The target is a DUF6966 domain-containing protein from Flavobacteriaceae.

Target sequence: MKQILQDILEILKTVGERQWIPVFENFILGMEISKSKELKKNIRMIYGGVGSFNDLVLYQNGQLCHKENTMLDELRRKLFKRITE

Starting nanobody, numbered sequentially along the chain: QVQLQESGGGLVQAGGSLRLSCKASGILARFNRVTWYRQAPGKERELVALILRSGRTATVDSVKGRFTISRDNVQNTVYLEMNNLKPEDTAVYYCNADDFLEGEEYWGQGTQVTVSS

The two are predicted to dock like this:
Amino acid sequence: MKQILQDILEILKTVGERQWIPVFENFILGMEISKSKELKKNIRMIYGGVGSFNDLVLYQNGQLCHKENTMLDELRRKLFKRITE
Amino acid sequence: QVQLQESGGGLVQAGGSLRLSCKASGILARFNRVTWYRQAPGKERELVALILRSGRTATVDSVKGRFTISRDNVQNTVYLEMNNLKPEDTAVYYCNADDFLEGEEYWGQGTQVTVSS
């Protein structure tokens, strides 16, 4: 789970997605200080309706990122599987 | 299980138009996103356009203004309207639906688009 969160954070930093960077920084800190069940519950809350993490589309310099969006889609699915196991 | 079926590909002259369809065997509205990818011979698969559950769309710059993605939730179909086609648009076009609540993604088998000069 920690590696998935770190990989997501790196993508967010690479494209400059300012809204979501601190969210994932906090999840990574939570790996050190929170119970696994509590952290998984907090992560699960970002998956949802309009404006959620699942709606996130990555742009860099006003252009749609094709590699980063594809990588994020895979990581987003992997993270959800890990938090619902 | 959801199955995706692409159709509408074919051979077209440069400057022409095609409309691709991606029909789902289940309720399409539940997917967070449906994405069109394409893969030209000897190249990696690349994202072309996507549509979110909200109806928001995005397209890559190389096709912006020429390609339009849309969805019909009654017919469970996502479309890719392709106009002013160029030889570099020649590829197999794939439809992908992301069902993140199941940790699943679904792919169609692809449809060939060939643009002659």

All structures and outcomes here were computed by a prediction model, and none has been tested experimentally.

The first round made L101N in the binder's CDR3, and the predicted strength of binding grew. Leucine had packed against target F80, whereas asparagine hydrogen-bonded to target N54. Binder R33 lost its bond to the N54 backbone, but the exchange was apparently worthwhile. L101N entered the working design.

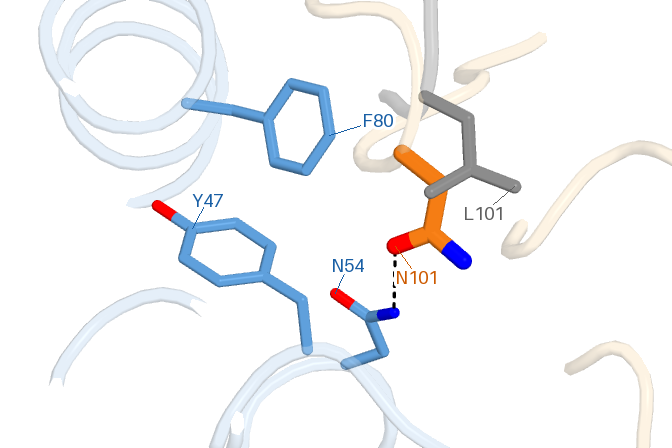
L101N near target Y47, N54 and F80, with the old side chain gray, the new one orange and target residues blue. Dashes in these pictures mark polar contacts in a single prediction; the description keeps to bonds found in a majority of the models.

In the presence of R33Q, in CDR1, predicted binding appeared diminished. Arginine had formed a salt bridge with target D73, despite lying near the positive target R76. Glutamine kept only a neutral hydrogen bond to D73, and binder E104 lost its salt bridge to target K81. The charge pairing probably outweighed the nearby repulsion.

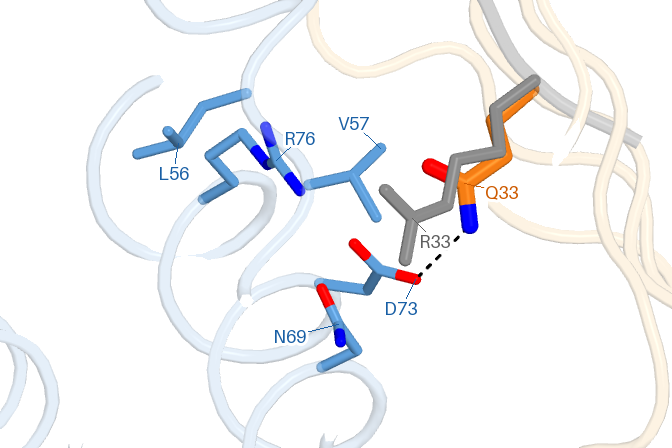
R33Q with target L56, V57, N69, D73 and R76.

In terms of modelled binding, E105H in CDR3 was neither a gain nor a loss. Histidine still packed against target R77 and replaced glutamate's salt bridge with a hydrogen bond, suggesting that a negative charge was dispensable here. The working design kept E105.

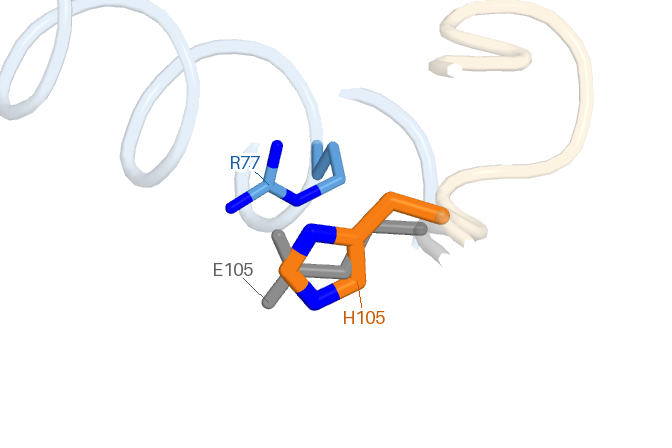
E105H beside target R77.

The R33T variant was predicted to bind much worse. The model could not place it reliably on the target, so its contacts are unknown. Short, uncharged threonine presumably could not replace arginine's reach to target D73.

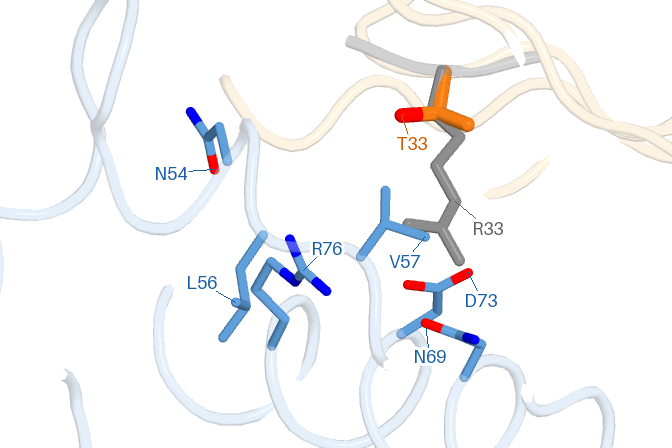
R33T laid onto the earlier design's pose, with target N54, L56, V57, N69, D73 and R76.

The model suggested that F100Y/G103V, both in CDR3, left affinity far lower than before, with no dependable binding arrangement. F100 had nestled against target N54, D73, R76 and R77, while G103 had only grazed target R77, F80 and K81. An added hydroxyl or a stiffer loop might have been responsible, but the pair did not separate these effects.

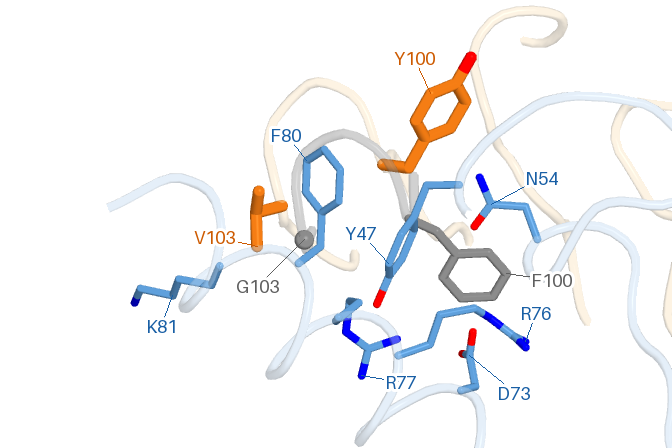
F100Y/G103V with target Y47, N54, D73, R76, R77, F80 and K81.

Introducing F100W alone brought a steep decline in predicted binding. Tryptophan touched the same target residues as phenylalanine. Binder N32 lost its packing against target N54, but contacts appeared elsewhere, including binder E46 against target H66. The contacts did not explain so large a loss, though the bigger ring may have fitted poorly.

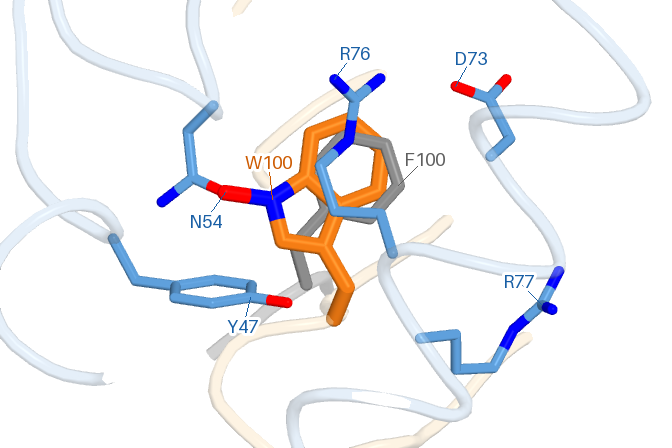
F100W with target Y47, N54, D73, R76 and R77.

For the G103D variant, the computed strength of binding shrank sharply, and no trustworthy pose emerged. Aspartate might seem a natural partner for nearby target R77 and K81. However, glycine permits tight spacing and backbone angles that other residues resist, and the loop may have needed that freedom.

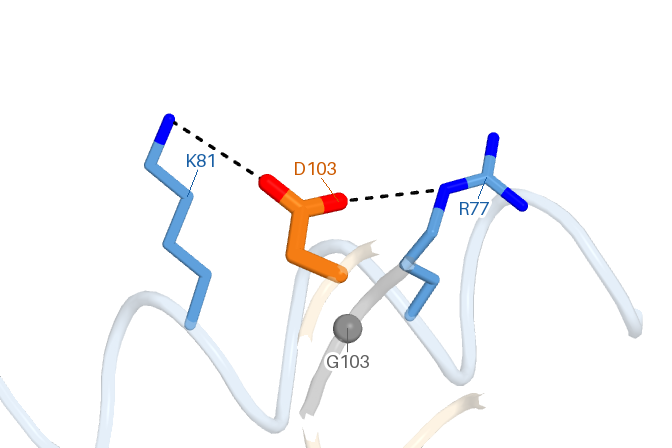
G103D near target R77 and K81.

With L52E in CDR2, predicted binding appeared greatly diminished, and the model settled on no convincing complex. Leucine had rested against target D55 and V57. A carboxylate would probably be unwelcome between an acidic side chain and a hydrophobic one.

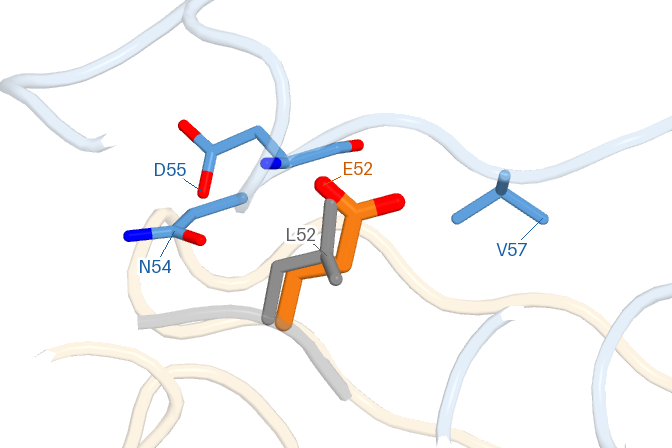
L52E with target N54, D55 and V57.

For modelled binding, D98G in CDR3 was a step backward from the working design. Aspartate had formed a salt bridge with target R77 while sitting close to the like charge of target D73. Glycine relieved that repulsion but made no lasting target contact, which suggested that engaging R77 mattered.

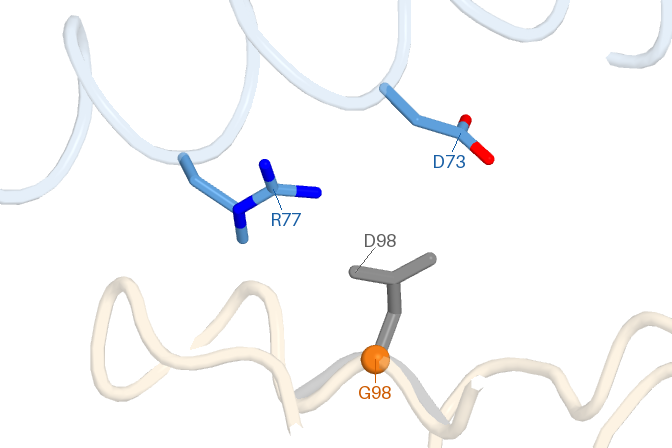
D98G with target D73 and R77.

The D98Y/E104V variant, altered only in CDR3, was expected to bind far worse and could not be positioned with confidence. It removed the acidic partners of target R77 and K81 together. Those losses or the bulk of tyrosine could have contributed, so neither mutation could be singled out.

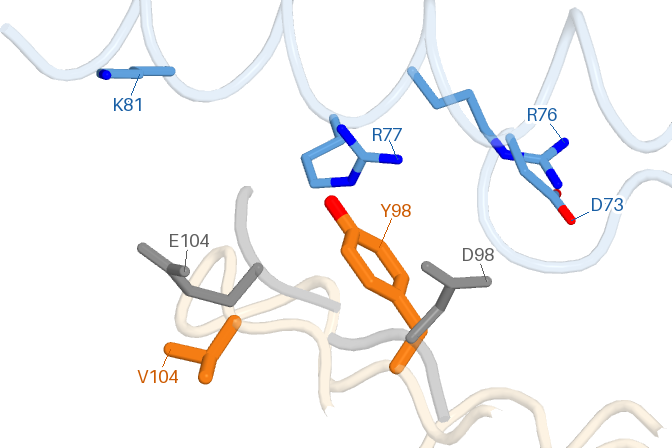
D98Y/E104V with target D73, R76, R77 and K81.

The model indicated that L52S lowered affinity. Serine gave up leucine's packing on target D55 and V57 for a hydrogen bond to D55. Binder S54 also bonded to D55, and binder R56 came to rest on V57. These gains apparently did not make up for losing leucine's nonpolar bulk.

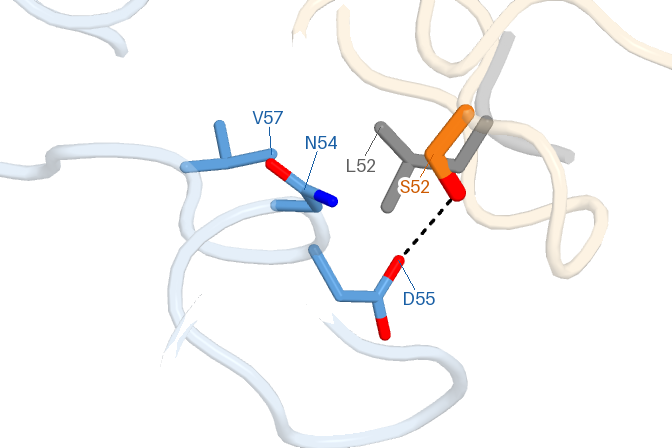
L52S with target N54, D55 and V57.

Introducing E102Y in CDR3 produced a decline in predicted binding. Like glutamate, tyrosine only brushed target F80 and K81, so its ring found little to pack against. K81 gained a hydrogen bond to the backbone of binder G103 but lost its salt bridge with binder E104, possibly a poor trade.

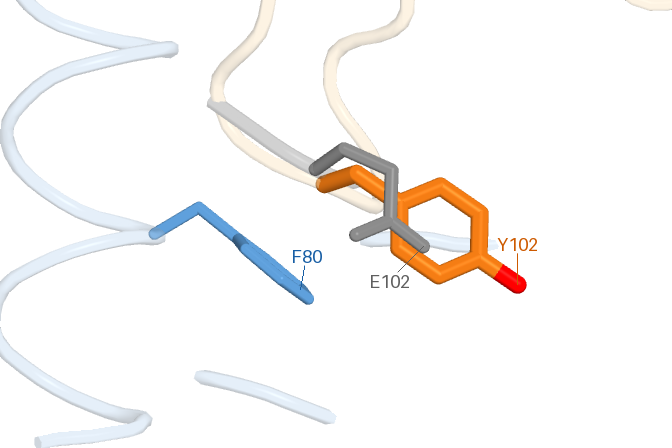
E102Y near target F80.

For the N32D/L52T variant, the predicted strength of binding rose. In CDR1, aspartate kept asparagine's packing against target N54 and added a hydrogen bond to it. In CDR2, threonine exchanged leucine's packing for a hydrogen bond to target D55, while binder S54 bonded to D55 and binder R56 packed on target V57.

Those CDR2 contacts had also appeared with L52S, so they alone were unlikely to explain the gain. The new bond from D32 or threonine's extra methyl group may have helped, but neither mutation was tested alone. Both joined the working design.

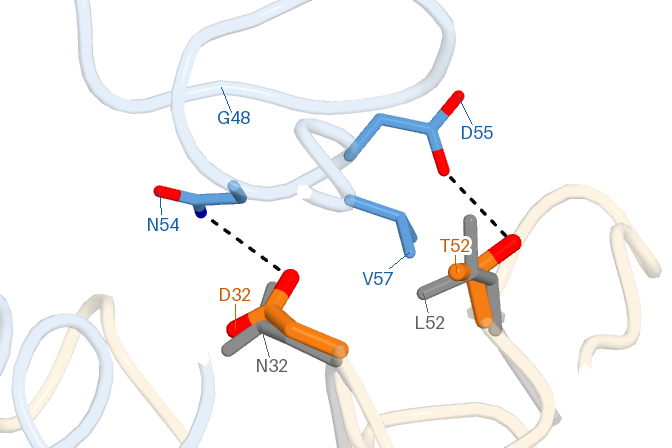
N32D/L52T with target G48, N54, D55 and V57.

In the presence of D98N, modelled binding appeared enhanced. Asparagine replaced the salt bridge to target R77 with a hydrogen bond and no longer held a negative charge near target D73. Unlike glycine, it removed the repulsion while retaining a partner, the likely reason for the gain. D98N was carried forward.

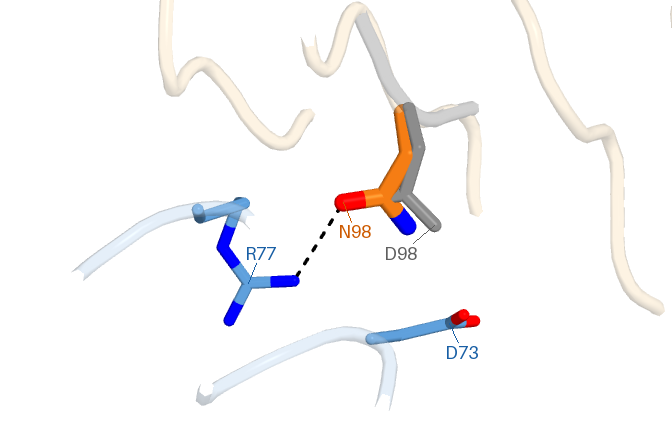
D98N with target D73 and R77.

In terms of predicted binding, F100Q/E102F was a large step backward. F100 had packed against target Y47, N54, D73, R76 and R77, but glutamine engaged only R76, through packing and a hydrogen bond. F102 merely skimmed target F80, and binder E104 lost its bridge to target K81. Losing the ring at position 100 was a plausible cause, although E102Y had shown that an aromatic residue at 102 could hurt by itself.

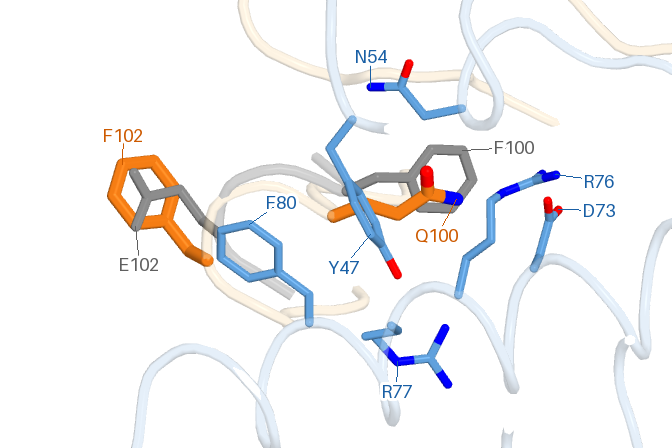
F100Q/E102F with target Y47, N54, D73, R76, R77 and F80.

The E105A variant was predicted to bind about as well as the working design. Alanine still packed against target R77 without a salt bridge, echoing the histidine result. The mutation was not kept.

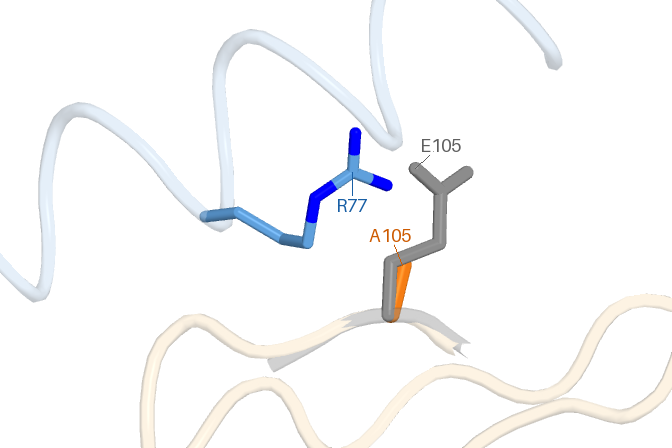
E105A beside target R77.

The model suggested that E105R left affinity lower than before. Arginine gained a salt bridge to target E74 but brought a positive charge against target R77, on which it still packed. Binder N98 lost its bond to R77, and binder E104 its bridge to target K81. Since neutral replacements had been tolerated, repulsion probably disturbed these neighboring contacts.

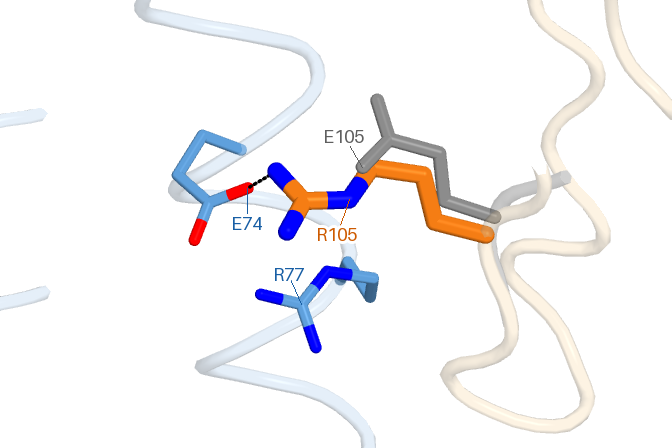
E105R with target E74 and R77.

The best design overall combined N32D/L52T/D98N/L101N. It was predicted to bind far better than the starting nanobody, with moderate confidence in the modelled interface.

Final sequence: QVQLQESGGGLVQAGGSLRLSCKASGILARFDRVTWYRQAPGKERELVALITRSGRTATVDSVKGRFTISRDNVQNTVYLEMNNLKPEDTAVYYCNANDFNEGEEYWGQGTQVTVSS

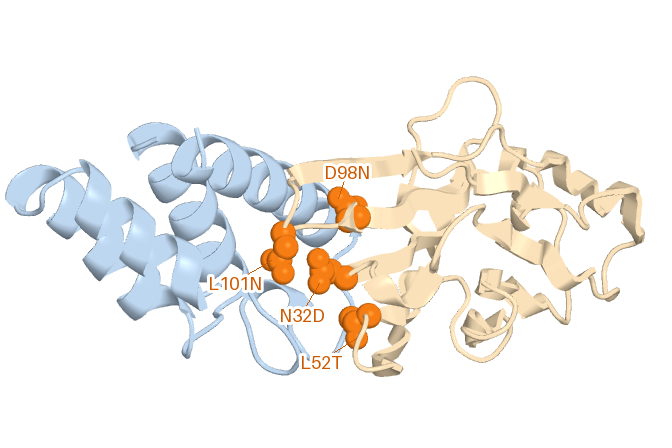
The final complex, with the target pale blue, the binder pale orange and side chains that differ from the start as orange spheres.

For this target, the predictions favor a binder anchored on its helical residues by R33, long and positive enough to pair with target D73, and by F100, whose ring lies against target N54, D73, R76, R77 and the loop residue Y47. Around these they favor compact hydrogen-bonding side chains: N101 toward target N54, neutral N98 toward target R77, and D32 with T52, supported only as a pair, toward target N54 and D55.

Glycine appears best kept at binder position 103. E104 also seems worth preserving, since its bridge to target K81 vanished in several weaker variants, while position 105 tolerates acidic or neutral residues. Binder Y37, L50, A58 and D61 maintained contacts with target T70, V57, L64 and Q63, respectively, but were never varied.

The predictions discourage shortening or neutralizing R33, enlarging F100, placing glutamate or serine at 52, removing the side chain at 98, adding an aromatic ring at 102, and setting a positive charge beside target R77 at 105.